Redesigning a minibinder for a TetR/AcrR family regulator

The target is a TetR/AcrR family transcriptional regulator C-terminal domain-containing protein from Actinomycetes, or possibly one domain of it: REPNEENLPLLDAAGTPAHRLATLVRAHLRHLARRRVEHLVALHELASLTAAHRAEIDGYRRFYQRRVRDVVAAGMRSGEFGVPDAQLAAFGLCDMLNGFSNWFVEGRELELTDVVEGYVELIVRRMLGATGSL

The starting design is a 67-residue minibinder: MREFKKGEMMTDEEAAEVFKYLRKKFKAGTITEEEREVLRDAVFDVLAMEYAPPELVKEAEEVYREL

In silico complex, binder last:
Amino acid sequence: REPNEENLPLLDAAGTPAHRLATLVRAHLRHLARRRVEHLVALHELASLTAAHRAEIDGYRRFYQRRVRDVVAAGMRSGEFGVPDAQLAAFGLCDMLNGFSNWFVEGRELELTDVVEGYVELIVRRMLGATGSL
Amino acid sequence: MREFKKGEMMTDEEAAEVFKYLRKKFKAGTITEEEREVLRDAVFDVLAMEYAPPELVKEAEEVYREL
């Protein structure tokens, strides 16, 4: 699993913590959907991961998670989010986003756009407690 | 071990080294505010490691409760 580096700048964009996170969720899931298809058709590119390569990937994953934690913490400070712990929230929401790859297959009953907006509702409004328009 | 800043990427090995070093300063009361933020990042990384040594995890959990 590779880090989603092109989406990190979205966490630095203007807007409330809730808007920044909703934008990130949308981009993250769309990226995973695109990447899943490409990966499935590139069979001859499957190479063994070295320990060093895996360590680098894990480092990027944690760096991404820490950036998410900081946005959640900002929303907690502003009163926008109502979670007990920014670190736990970051672990959980990143796991939810990455787990999307395990079950979502484009072209079935659930459309990508509907799933993406469902995830925004589940994470930003229901888990983190944000209100208002996203 | 080189000096790390808040938000900087760390490998598992780097995070463990940073955590151990800054934990000592934290316990001794000599940690700066900037170093405290780096320690927070290192604690996050240790607790996020898939296969971290159990004693390292226990130490990180103890520090996390105190931060």

The site on the target is mostly helical. One stretch, from D58 to A73, carries the arginines R61, R62, R66 and R69, the acids D58 and D70, and the aromatic rings of Y60 and F63. Nearby lie D85, Q87, A90 and F91. All structures and binding effects here are model predictions, not experimental measurements. Each step mutates the best design so far, which we call the incumbent.

We begin with R40W, in the binder's second helix. The starting design cannot be placed reliably on the target, so what R40 touches is unknown. The mutation is predicted to make binding worse. The variant has no dependable placement either, leaving no contacts to explain the result, and R40 stays.

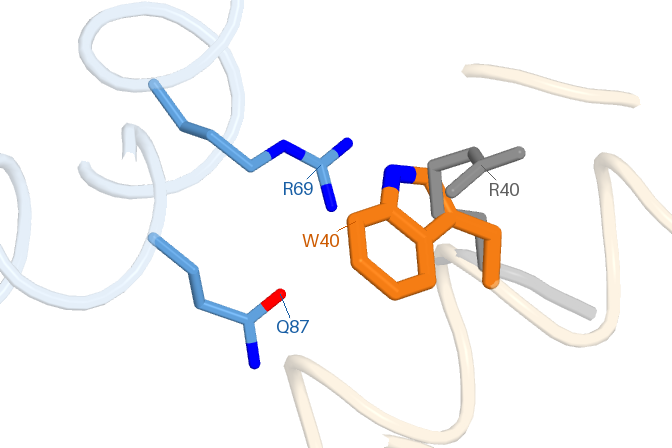
R40W beside target R69 and Q87, with the old side chain in gray, the new one in orange and target residues in blue. Dashes in these pictures mark polar contacts in a single prediction; only those that persist from model to model count as bonds in the text.

L47S swaps a leucine further along that helix, its contacts also unknown, for a small polar serine. For L47S, predicted binding is higher, and the variant becomes the incumbent. The binder now settles into a defined position, with S47 against target F91. A smaller side chain may let the helix approach this ring more closely.

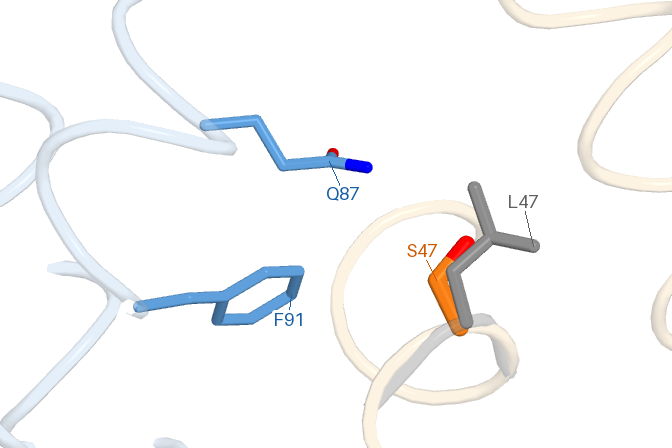
L47S with target Q87 and F91.

S47A/A48W changes that serine and its neighbor A48, which rests on target R62 and F91. Following these mutations, the modelled complex is about equally stable, so the incumbent stays. A47 has no lasting contact, while W48 lies against F91 and makes a backbone hydrogen bond with R62. Elsewhere, binder K6 gains a salt bridge to target D70, and binder D45 loses one to R62. The gains and losses may cancel.

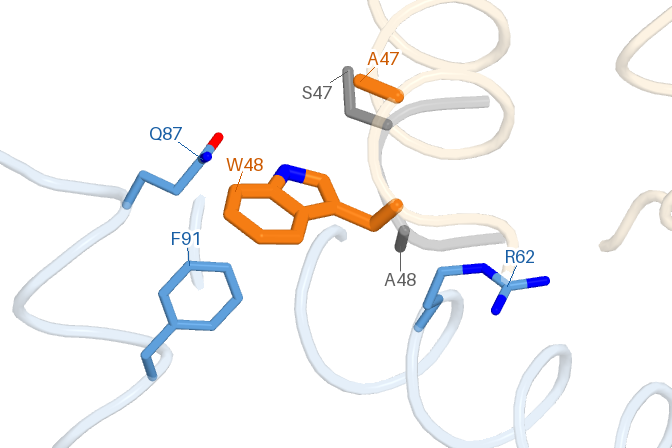
S47A/A48W with target R62, Q87 and F91, the old binder overlaid on the new pose.

R40Y/D41G also sits in the second helix. R40 only grazes target R69, whereas D41 lies against R66 and forms salt bridges with both arginines. Predicted binding is sharply down against the incumbent, and the pair is dropped. The variant has no clear position on the target. Losing the salt bridges is a likely cause, and glycine tends to weaken helices, but the tyrosine could share the blame.

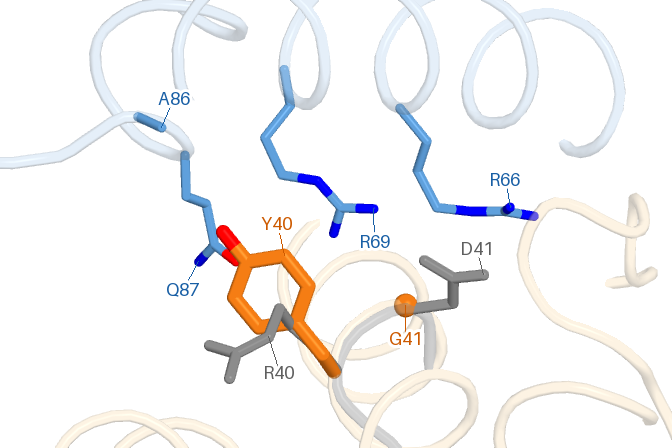
R40Y/D41G overlaid on the earlier pose, with target R66, R69, A86 and Q87.

R40V/E50A replaces the same lightly engaged arginine along with E50, a loop residue whose negative charge sits near target D58. Of incumbent and variant, neither is predicted to be the better binder, so nothing carries forward. V40 brushes R69, and A50 brushes D58 and R61. Removing the repulsion at position 50 brings no net gain here, perhaps because alanine offers little in its place.

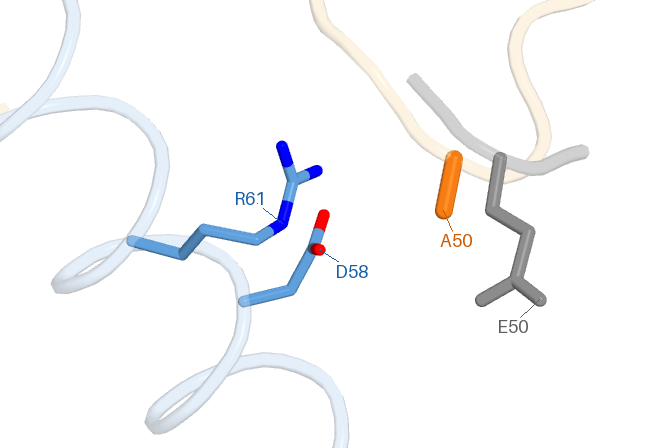
E50A with target D58 and R61.

D45W replaces a second-helix aspartate that nestles against target R62 and R66 and forms a salt bridge with each. If the binder acquires it, the complex is expected to be far less stable, so D45 stays. No reliable binding arrangement emerges. A bulky neutral ring probably makes a poor substitute for a compact acid between two positive charges.

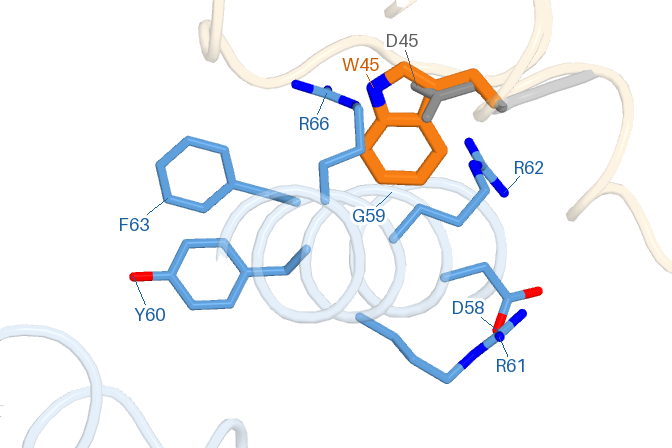
D45W overlaid on the earlier pose, with target D58 through F63 and R66.

E8F/E50M makes two loop glutamates hydrophobic. E8 has a backbone hydrogen bond with target R66, and E50 is still near D58. The mutations make no real difference to predicted binding and are not kept. F8 retains the hydrogen bond, which plausibly depends little on the side chain. M50 leans on D58 and adds a backbone hydrogen bond to it, but these extra contacts yield no overall benefit.

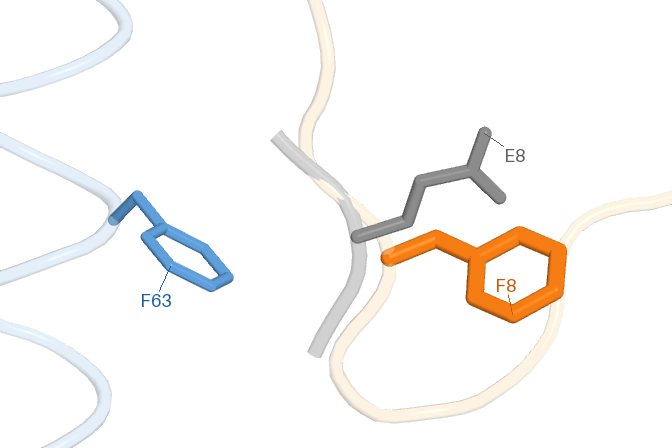
E8F with target F63.

F44L alters a second-helix phenylalanine surrounded by target Q65, R66, R69, Q87, A90 and F91. For F44L, computed binding is much lower, and the incumbent stands. The binder no longer docks in a defined way. Leucine is hydrophobic too, but it probably cannot fill the space where the broad, flat ring bridges both stretches of the site.

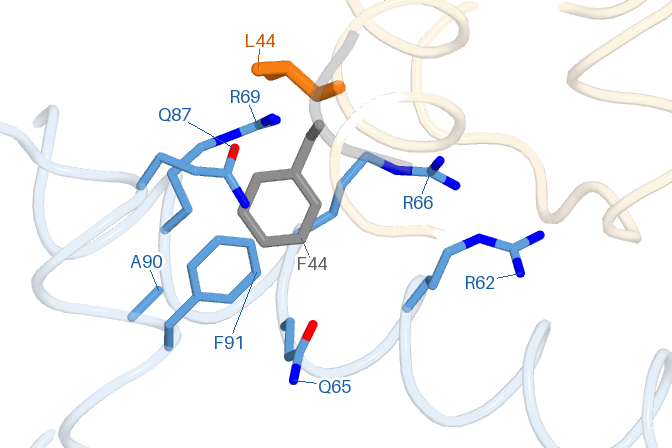
F44L among target R62, Q65, R66, R69, Q87, A90 and F91.

M10A/F44M puts a flexible methionine in that same space and trims loop residue M10, which lightly touches target G59, R62 and R66. Following this pair, the modelled complex is far less stable, and both mutations are discarded. Again there is no trustworthy placement. The result fits a need for the ring at position 44, although M10A may contribute.

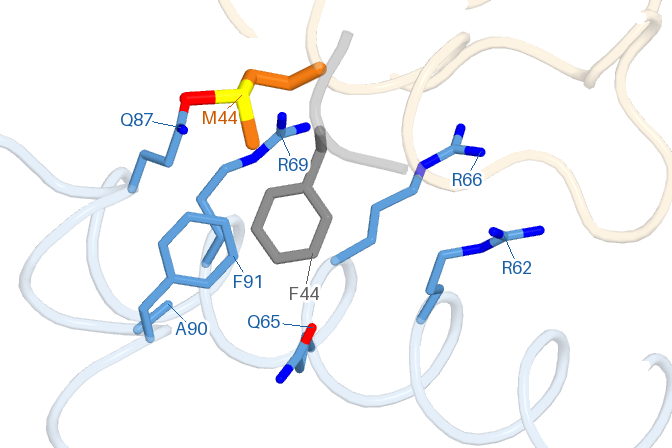
F44M among target R62, Q65, R66, R69, Q87, A90 and F91.

R40W/Y64H revisits the arginine that grazes target R69 and adds a change in the third helix, where Y64 hydrogen bonds to target D85 and rests against D85 and Q87. Predicted binding is up against the incumbent, and both mutations are carried forward. W40 lies across R69 and A73, with a backbone hydrogen bond to R69. The smaller H64 keeps the hydrogen bond to D85 and the contact with Q87, and binder K6 gains a salt bridge to target D70.

Tryptophan's broad face often pairs well with arginine, yet R40W alone lowers predicted binding in the starting design. It may help only once L47S has seated the helix, or the gain may come from H64. This step cannot separate the two.

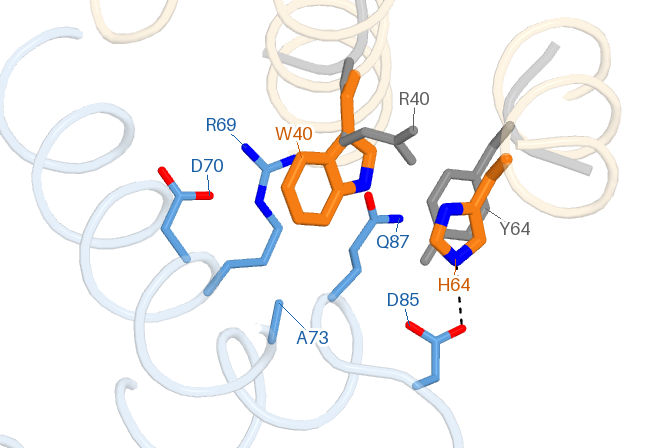
R40W/Y64H with target R69, D70, A73, D85 and Q87.

M10E puts an acid in the binder's loop, where M10 now has a backbone hydrogen bond with target R62. Of the two designs, the better predicted binder is the incumbent, which stays. The variant cannot be placed with confidence, so contacts offer no explanation. Nearby arginines evidently do not guarantee that an added acid will help.

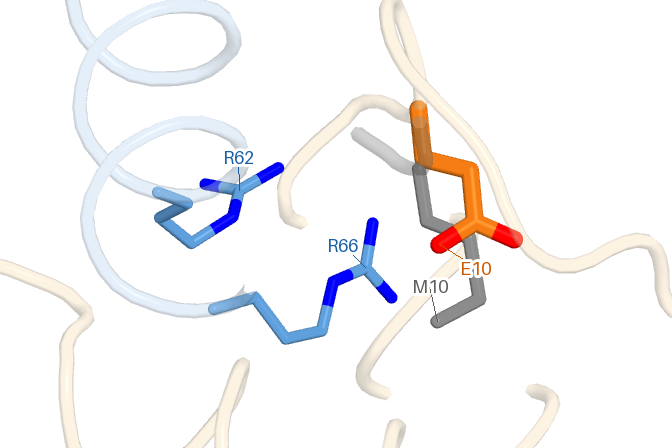
M10E with target R62 and R66.

M9D places an acid one position earlier, where methionine lies on target G59, Y60 and F63. With this mutation, the complex is expected to be less stable, and it is set aside. The binder's position becomes uncertain. A short, charged aspartate is probably ill suited to covering an aromatic patch.

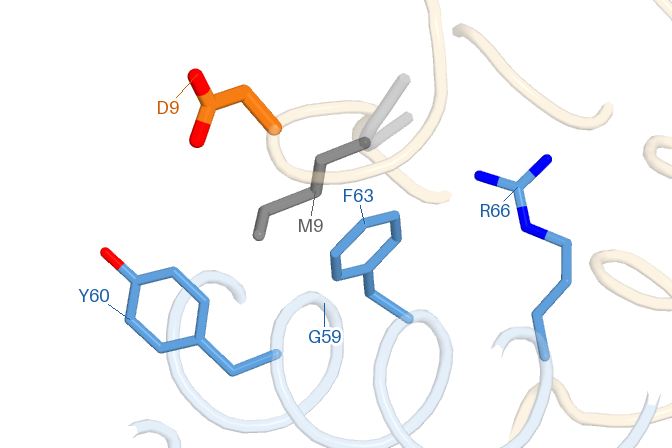
M9D with target G59, Y60, F63 and R66.

M9K gives the opposite charge to the same position over target G59, Y60 and F63. It makes the design bind better in the prediction and joins the incumbent. K9 stays against Y60 and F63, and binder G7 gains a backbone hydrogen bond with target R66. Unlike aspartate, lysine has a long hydrocarbon stem that may stand in for methionine, and its positive tip may interact favorably with the rings.

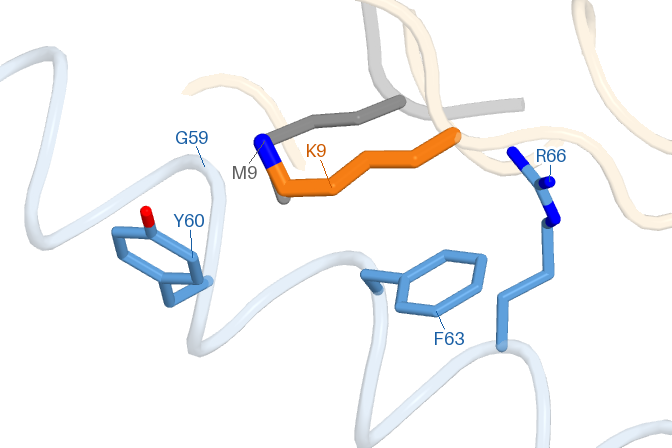
M9K with target G59, Y60, F63 and R66.

K9T/D41T replaces the lysine on target Y60 and F63, plus the aspartate that pairs with target R66 and R69 while sitting near D70. For this pair, predicted binding is much lower, and neither mutation is kept. No well-defined complex results. Threonine lacks both lysine's reach and aspartate's charge, so either loss could matter, though the large drop echoes the earlier step that removes D41.

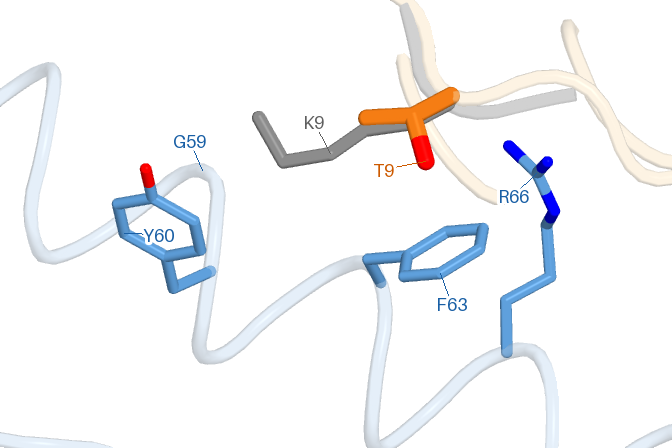
K9T overlaid on the earlier pose, with target G59, Y60, F63 and R66.

D12E/E50K lengthens a first-helix acid that forms a salt bridge with target R62, and reverses the loop charge beside target D58. Following these mutations, the modelled complex is more stable, making this the new incumbent. E12 keeps the bridge to R62, while K50 forms one with D58 and lies along D58 and R61. Binder S47 regains contact with target F91, and binder D45 eases away from R62.

Turning repulsion into attraction is a plausible reason, since the variants with a neutral residue at position 50 bring no gain. Still, E12 is never tested separately, and the arrangement has possible costs: E12 is near target D58, and K50 is near target R1 and R61.

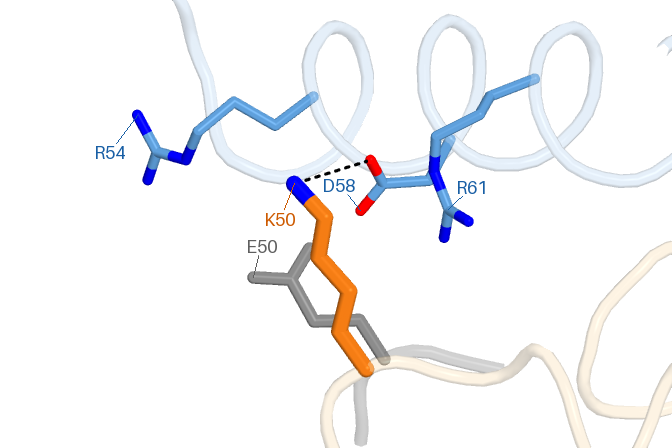
E50K with target R54, D58 and R61.

V43A shrinks a second-helix valine that just skims target Q87. Predicted binding is down against the incumbent, so V43 stays. A43 makes no consistent contact. Binder E12 gains packing against target R62, but binder M10 loses its backbone hydrogen bond there, and binder S47 leaves target F91. The valine may matter indirectly, by helping hold the binder in position.

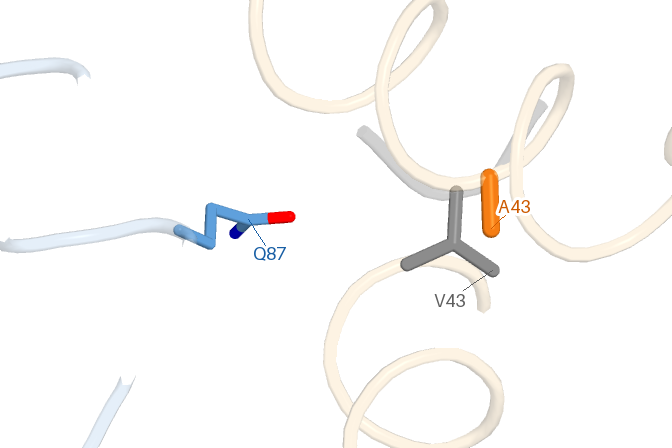
V43A with target Q87.

The best design overall carries M9K/D12E/R40W/L47S/E50K/Y64H and is predicted to bind far better than the start, with a confidently modelled interface. Its sequence is: MREFKKGEKMTEEEAAEVFKYLRKKFKAGTITEEEREVLWDAVFDVSAMKYAPPELVKEAEEVHREL

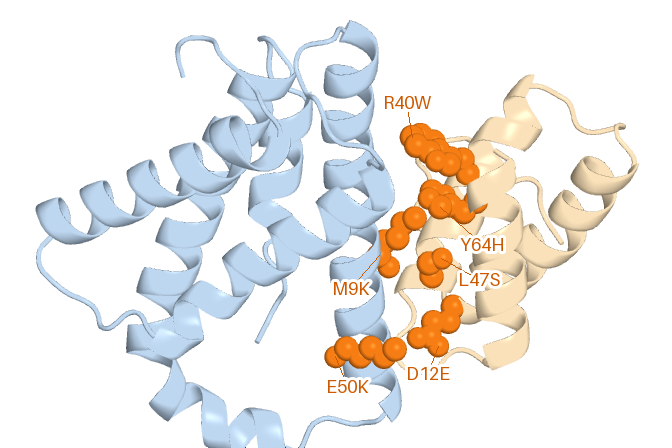
The whole final complex, with the target in pale blue, the binder in pale orange and side chains that differ from the start as orange spheres.

Against this target, the predictions favor a binder helix with a central aromatic ring flanked by acids. Binder F44 fills the space between the target's arginine-rich stretch and its Q87, A90 and F91. D41 pairs with target R66 and R69, and D45 with R66. Around that core, the favored binder has a small residue at 47, valine at 43, and the combination of W40 on target R69 and A73 with H64 hydrogen bonded to target D85.

At the edges, the predictions favor a long side chain at binder position 9 over target Y60 and F63, with lysine the best of those tried. They also favor E12 and K50 together, facing target R62 and D58 respectively. They argue against swapping the ring at binder position 44 for an aliphatic chain, giving up the acid at 41 or 45, trimming V43, or adding acids at 9 or 10. Although the site is rich in arginine, negative charge appears useful only where it meets a positive partner directly.